The target is an ATP-binding protein from Bacillales, possibly just one domain of it.

Target sequence: MKFTLNVNPDTQAIAFVDQVMDNYANVYNLPYKKELRFVVHELVINAVEAMGKIDACSEKEIQIHVYQSNEEIKVTVTDEAKGIAENDWDKVLQYDLNELDYSDRGRGLFFVKNMVDDIWFEHISETKFLVGISKKIYINEGL

Starting nanobody, numbered sequentially along the chain: DVQLQASGGGSVQAGGSLRLSCVASQNISSFNVLGWYRQVPGSQRERVALIIVDMITYAGSVEGRFTISRDNAKNSIYLQMNNLKPEDSAVYYCRAASTRGYWGQGTQVTVSS

Co-folded model of the target and the binder:
């Protein structure tokens, strides 16, 4: 199962995506509904905030891809801001009590990393930056 | 760690074709990013082509001429390069990534006018 959202980089988009993800998780009776909601919310907020720091034309967008298989969910969020420099990818995933050493970009990614099985970054064009996550949707403990 | 072995480089006249291959030591279906970068001495590596989950993206300078593909059964990533130009001359590196990223050692492509 796969779907895509293309939204404006604004606070209404955050609320819209939240509602879509809640409905999706409920309709498909997904495990980890609250974790999925938190993770996607944080990725979208980071994208909106990053795009608010550029003097962006109103035609710019945030693209969210959701991929579901029987074994995992993958979500990618692509924005049209500068992104996170490759040298900083490991740093934004490691929580430090002195978070003032990081830019506003990447807040919450430490918590996202701890709720998912994988997280990755990529500069996918000259103008587009992608953050992806994957989460296994079924683990049977105690059998 | 994952090992990536790139091959298929060489010398070719402008307008020619080459096919690059990259073989991974682990199952490539476990990576969320697969692709090719290239580097000319004195410059930063630049993106050539990526597969991200099932999305494919190309650098504008190679779109329409290069095709990235994968074969999960062979743990291999390919780059078909057609209508090569002298400015395509570079060392080509394959990449596989999820939380951790890995690079191949590269294969030289030289396009003469």
């Amino acid at each position: 199962m796969k779907f895509t959202l293309n939204v404006n980089p604004d606070t209404q988009a955050i609320a819209f995506v939240d509602q879509v993800m809640d409905n999706y998780a409920n309709v498909y009776n997904l495990p980890y509904k609250k974790e999925l909601r938190f993770v996607v919310h944080e990725l979208v907020i980071n994208a909106v905030e990053a795009m608010g720091k550029i003097d962006a034309c109103s035609e710019k967008e945030i693209q969210i891809h959701v991929y579901q298989s029987n074994e995992e969910i993958k979500v990618t969020v692509t924005d049209e801001a500068k992104g996170i420099a490759e040298n900083d990818w490991d740093k934004v995933l490691q929580y430090d009590l002195n978070e003032l050493d990081y830019s506003d970009r990447g807040r919450g990614l430490f918590f996202v990393k701890n709720m998912v099985d994988d997280i990755w970054f990529e500069h996918i064009s000259e103008t587009k930056f992608l953050v992806g996550i994957s989460k296994k949707i079924y683990i049977n403990e105690g059998l | 760690d994952v090992q990536l072995q790139a091959s298929g480089g060489g010398s070719v006249q402008a307008g020619g074709s080459l096919r690059l291959s990259c073989v991974a030591s682990q199952n490539i279906s476990s990576f969320n990013v697969l692709g090719w970068y290239r580097q000319v001495p004195g410059s930063q590596r630049e993106r050539v082509a990526l597969i991200i989950v099932d999305m494919i993206t190309y650098a504008g300078s190679v779109e329409g001429r290069f095709t990235i593909s994968r074969d999960n059964a062979k743990n291999s990533i390919y780059l078909q390069m057609n209508n090569l130009k002298p400015e395509d001359s570079a060392v080509y590196y394959c990449r596989a990534a999820s939380t951790r990223g890995y690079w191949g050692q590269g294969t030289q492509v030289t396009v003469s006018s």

All structures here are computed, and every statement about binding is a prediction drawn from a modelled interface rather than a measurement.

S98V weakens predicted binding to the target. In CDR3, valine rests against the target's Asp118 as serine did, while the binder's Leu50 loses touch with the target's Glu122. A greasy side chain is probably a poor neighbour for a carboxylate.

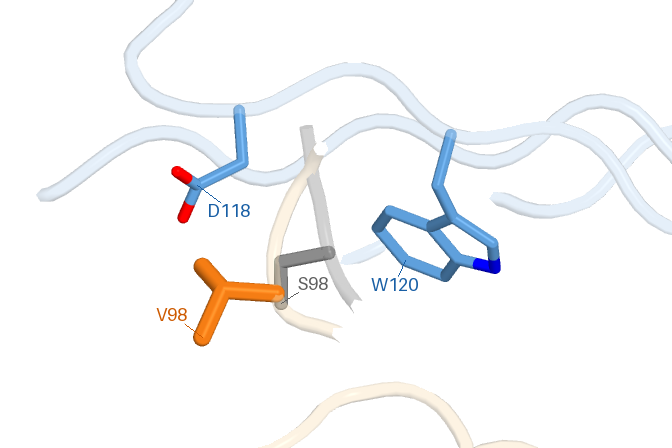
S98V beside the target's Asp118 and Trp120, with the old side chain gray, the new one orange and target residues blue. Dashes in these pictures mark polar contacts in a single prediction; the discussion ignores those that don't recur across predictions.

What L50Q+T99I does to predicted binding is weaken it sharply. In the parent sequence, Leu50 of CDR2 lies against the target's Glu122, and Thr99 of CDR3 hydrogen-bonds to the target's Asp118 and Ile119 backbone. Isoleucine has no hydroxyl for such bonds, but the variant cannot be placed reliably, and neither edit can be singled out.

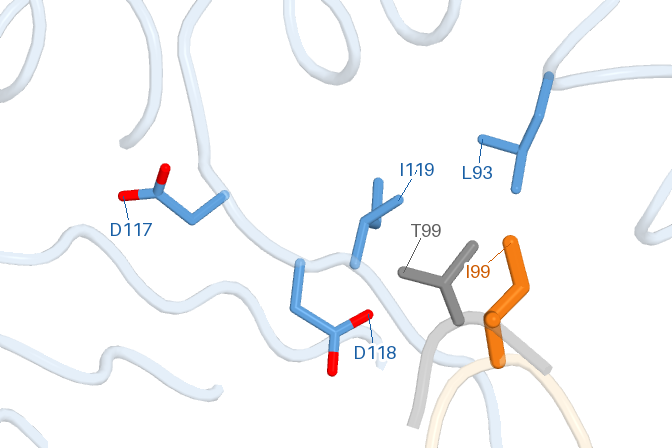
T99I with the target's Leu93, Asp117, Asp118 and Ile119.

Against the target, the N32G variant is predicted to perform far worse than the parent sequence. Asn32 in CDR1 hydrogen-bonds to the target's Lys74 and leans on its Trp120. No dependable binding position emerges with glycine, which lacks a side chain for either role and may also loosen the loop.

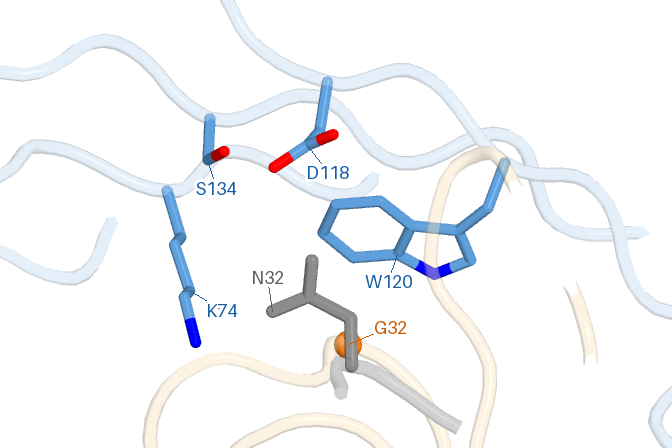
N32G with the target's Lys74, Asp118, Trp120 and Ser134.

L50N+V53Y greatly weakens modelled binding. These CDR2 edits replace the leucine beside the target's Glu122 and the valine nestled among its Tyr67, Lys74 and Trp120. The complex becomes uncertain, and lost nonpolar contact at 50, crowding at 53 or both could be responsible.

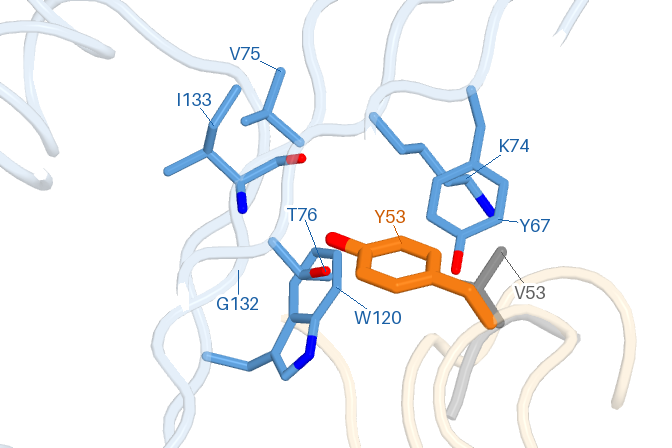
V53Y, laid onto the earlier design's pose, with the target's Tyr67, Lys74, Thr76 and Trp120.

What V53Y+T57V does to expected binding is reduce it severely. Besides putting a ring in place of the binder's compact Val53, it removes the CDR2 hydroxyl of Thr57, which hydrogen-bonds to the backbone of the target's Ile124. Again the placement is unreliable. Tyr53 is common to this variant and the previous one, which raises suspicion without proving its role.

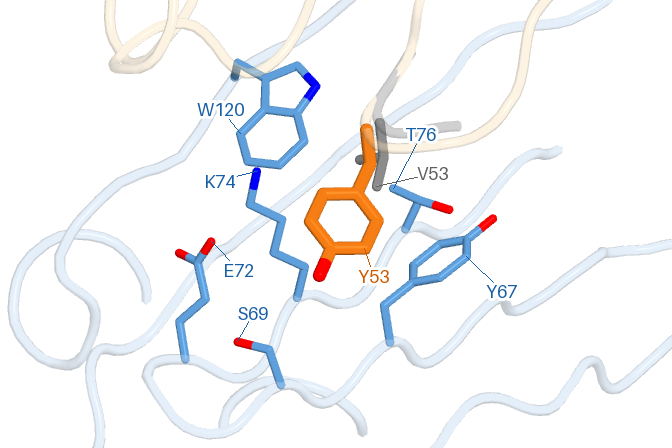
V53Y with the target's Tyr67, Lys74, Thr76 and Trp120.

The I52V variant performs better than the parent sequence in the prediction. Ile52 in CDR2 touches the target's Glu122, Ile124 and Leu130, whereas valine reaches only Leu130. The contacts do not explain the gain, though a slightly smaller hydrophobic side chain may settle more easily. I52V joins the parent sequence.

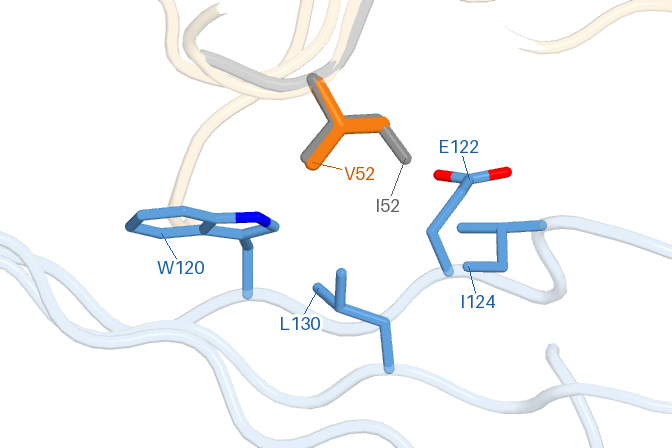
I52V with the target's Trp120, Glu122, Ile124 and Leu130.

V53W+T57Y strongly weakens predicted binding. Large rings replace both the binder's Val53, which sits against the target's Tyr67, Lys74 and Trp120, and its Thr57, which bonds to the target's Ile124 backbone. No trustworthy arrangement results. Crowding at 53 would fit the tyrosine variants too, but this pair alone cannot separate the edits.

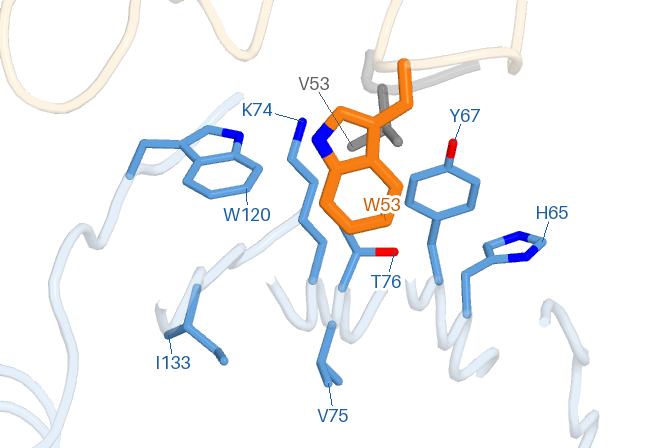
V53W with the target's His65, Tyr67, Lys74, Thr76 and Trp120.

What N32W does to modelled binding is weaken it greatly. The small amide that bonds to the target's Lys74 beside Trp120 gives way to a bulky indole, and the nanobody has no convincing position on the target. With glycine also faring badly, this site seems to need a particular size and polarity.

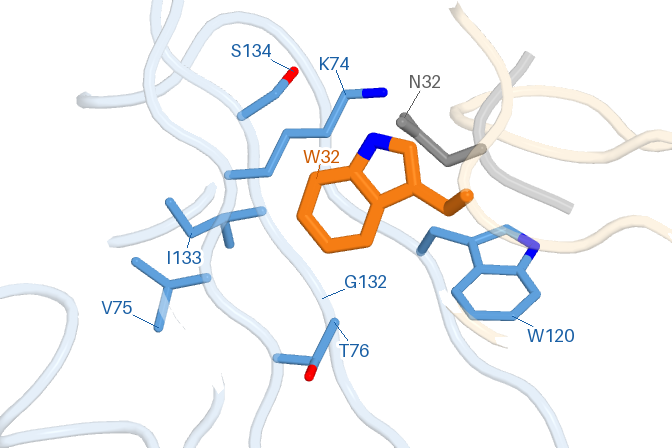
N32W with the target's Lys74, Thr76, Trp120 and Ser134.

Against the target, the D54S variant is expected to perform worse than the parent sequence. Asp54 in CDR2 forms a salt bridge with the target's Lys2 and both touches and hydrogen-bonds to its Tyr67. Serine, shorter and uncharged, only grazes them, so charge and reach both appear useful here.

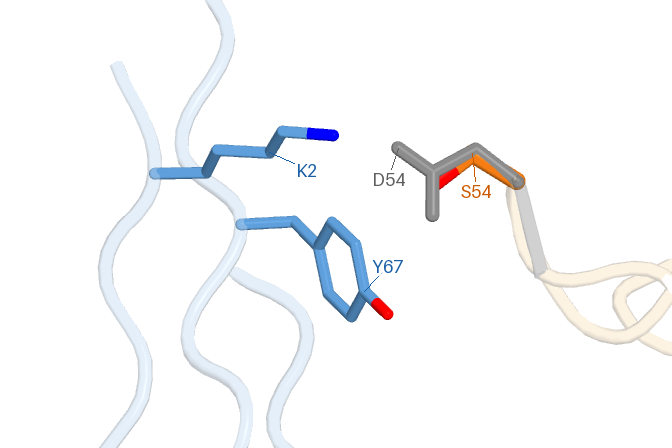
D54S with the target's Lys2 and Tyr67.

T99N weakens computed binding. Threonine's hydrogen bonds to the target's Asp118 and Ile119 backbone give way to a backbone hydrogen bond with Asp118, and the binder's Val33 slips off the target's Trp120. Polarity alone is apparently insufficient, as asparagine gives up contact without finding a new partner.

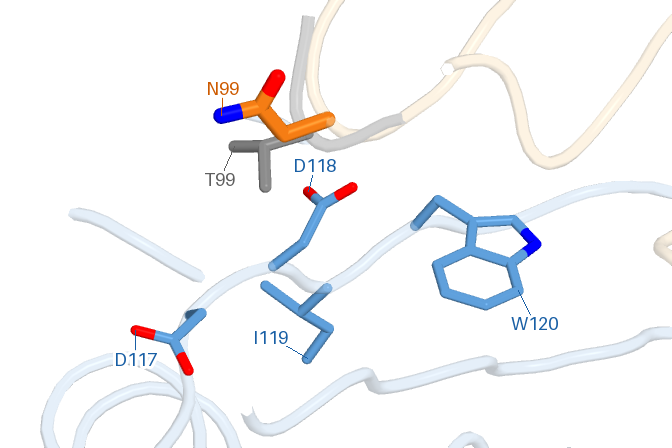
T99N with the target's Asp117, Asp118, Ile119 and Trp120.

What N32Y does to predicted binding is weaken it considerably. Tyrosine lies against the target's Lys74, Asp118, Trp120 and Ser134 and hydrogen-bonds to Asp118 and Ser134. However, the hydrogen bond to Lys74 disappears, and the binder's Val33 leaves Trp120. The wider footprint may not compensate for these losses: like glycine and tryptophan, tyrosine cannot reproduce asparagine's fit.

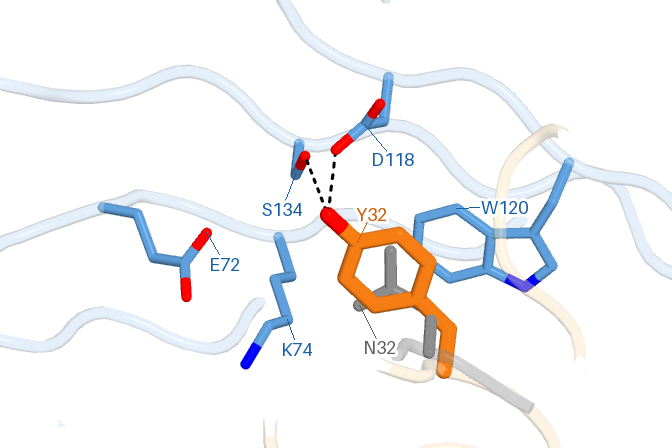
N32Y with the target's Lys74, Asp118, Trp120 and Ser134.

The T57Y variant is predicted to perform better than the parent sequence. It trades a hydrogen bond to the target's Ile124 backbone for packing against that residue, a natural role for an aromatic ring. Nearby, the binder's Asp54 switches its hydrogen bond from the target's Tyr67 to His65, and the binder's Met55 settles onto the target's His65 and Thr76. The binder's Val33 loses the target's Glu122.

The gain may come from this resettling of CDR2 as well as from the ring. Since T57Y helps alone, V53W is the likely problem in the earlier pair. T57Y is carried forward.

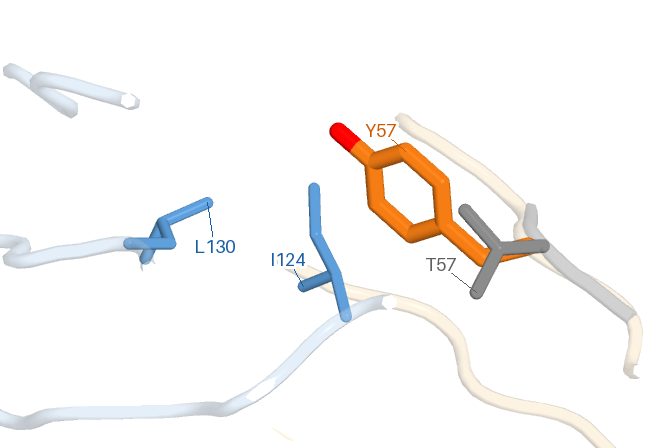
T57Y with the target's Ile124 and Leu130.

S98R+T99Y strengthens predicted binding. Arg98 adds a salt bridge with the target's Asp118, which serine and valine merely touch. Tyr99 gives up threonine's hydrogen bonds but reaches the target's Leu93, Trp120 and Phe121 with its ring while hydrogen-bonding to Asp90.

Elsewhere, the binder's Asn32 gains a hydrogen bond to the target's Asp118, Val33 regains the target's Glu122, and the binder's Arg100 bonds to the target's Glu86 backbone. The binder's Tyr37 and Leu50 both let go of Glu122. Charge pairing and aromatic packing are each plausible contributors, but neither edit is tested alone. Both enter the parent sequence.

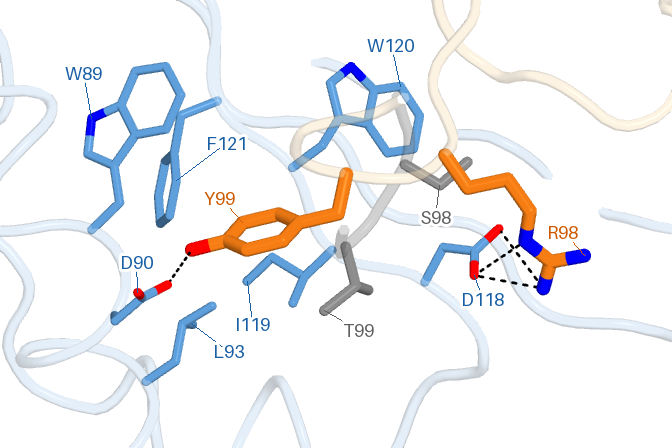
S98R+T99Y with the target's Asp90, Leu93, Asp118, Trp120 and Phe121.

What M55V does to expected binding is weaken it sharply. Met55 in CDR2 spans the target's His65 and Thr76, while the shorter, branched valine touches only His65. Hydrogen bonds from the binder's Asn32 to the target's Asp118 and from its Asp54 to His65 also vanish, suggesting that methionine helps seat the wider interface.

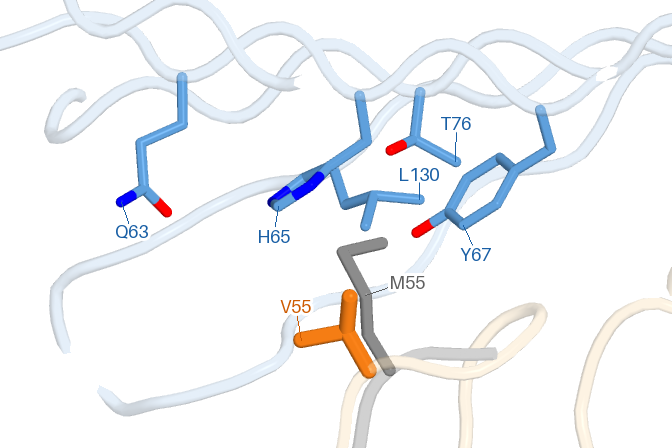
M55V with the target's Gln63, His65, Tyr67, Thr76 and Leu130.

Against the target, the M55Y variant is modelled as performing far worse than the parent sequence. Tyrosine likewise keeps the target's His65 but misses Thr76. The same hydrogen bonds are lost as with valine, and the binder's Arg98 packs less against the target's Asp118. Since both a smaller and a bulkier residue fall short, methionine's slim, flexible shape is probably what matters.

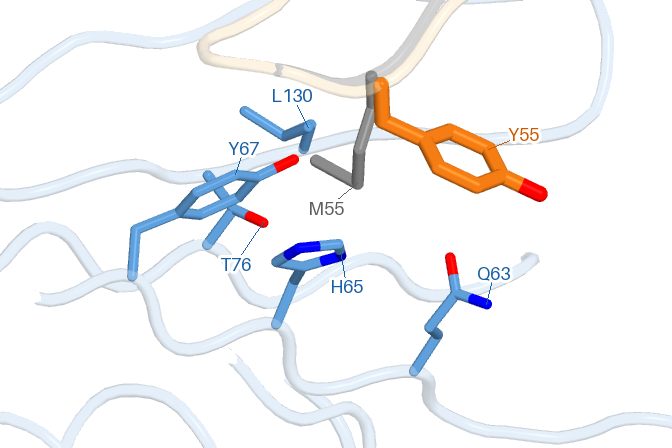
M55Y with the target's Gln63, His65, Tyr67, Thr76 and Leu130.

The best design overall carries I52V+T57Y+S98R+T99Y. It is predicted to bind far better than the starting nanobody, with a confidently modelled interface.

Final sequence: DVQLQASGGGSVQAGGSLRLSCVASQNISSFNVLGWYRQVPGSQRERVALIVVDMIYYAGSVEGRFTISRDNAKNSIYLQMNNLKPEDSAVYYCRAARYRGYWGQGTQVTVSS

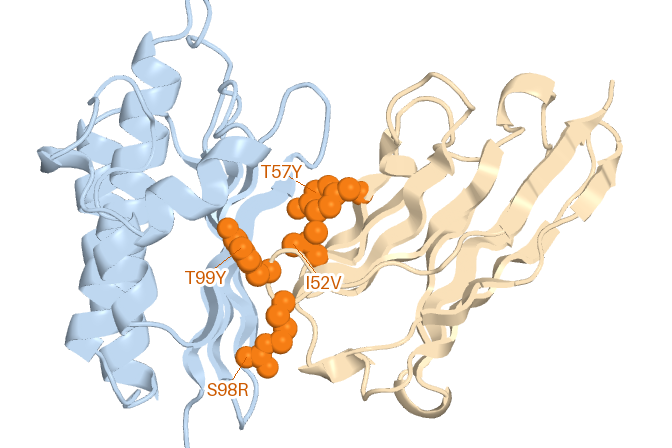
The final complex, with the target pale blue, the binder pale orange and side chains that differ from the start as orange spheres.

The predictions favor a binder that covers the target's strands around Trp120 with modest side chains. That means a small amide at binder position 32, bonding to the target's Lys74 and Asp118, and valines at 33 and 53 against Trp120. In CDR2, they also favor valine at 52 for the target's Leu130, aspartate at 54 for its Lys2 and His65, and flexible methionine at 55 across His65 and Thr76.

Larger groups are favored farther out. Tyr57 meets the target's Ile124, whose backbone is also held by the binder's framework Arg47, and Tyr99 meets the target's Asp90, Leu93, Trp120 and Phe121. Positive charge suits the target's acidic residues: the binder's Arg95 pairs with Glu122, Arg98 with Asp118, and Arg100 with Glu86 and Asp90. The evidence for Arg98 and Tyr99 applies to them as a pair.

The predictions disfavor glycine or large rings at binder position 32, serine at 54, valine or tyrosine at 55, valine at 98 and asparagine at 99. Rings at 53 are probably best avoided too, while polar replacements at 50 fare badly only in combinations and remain unresolved.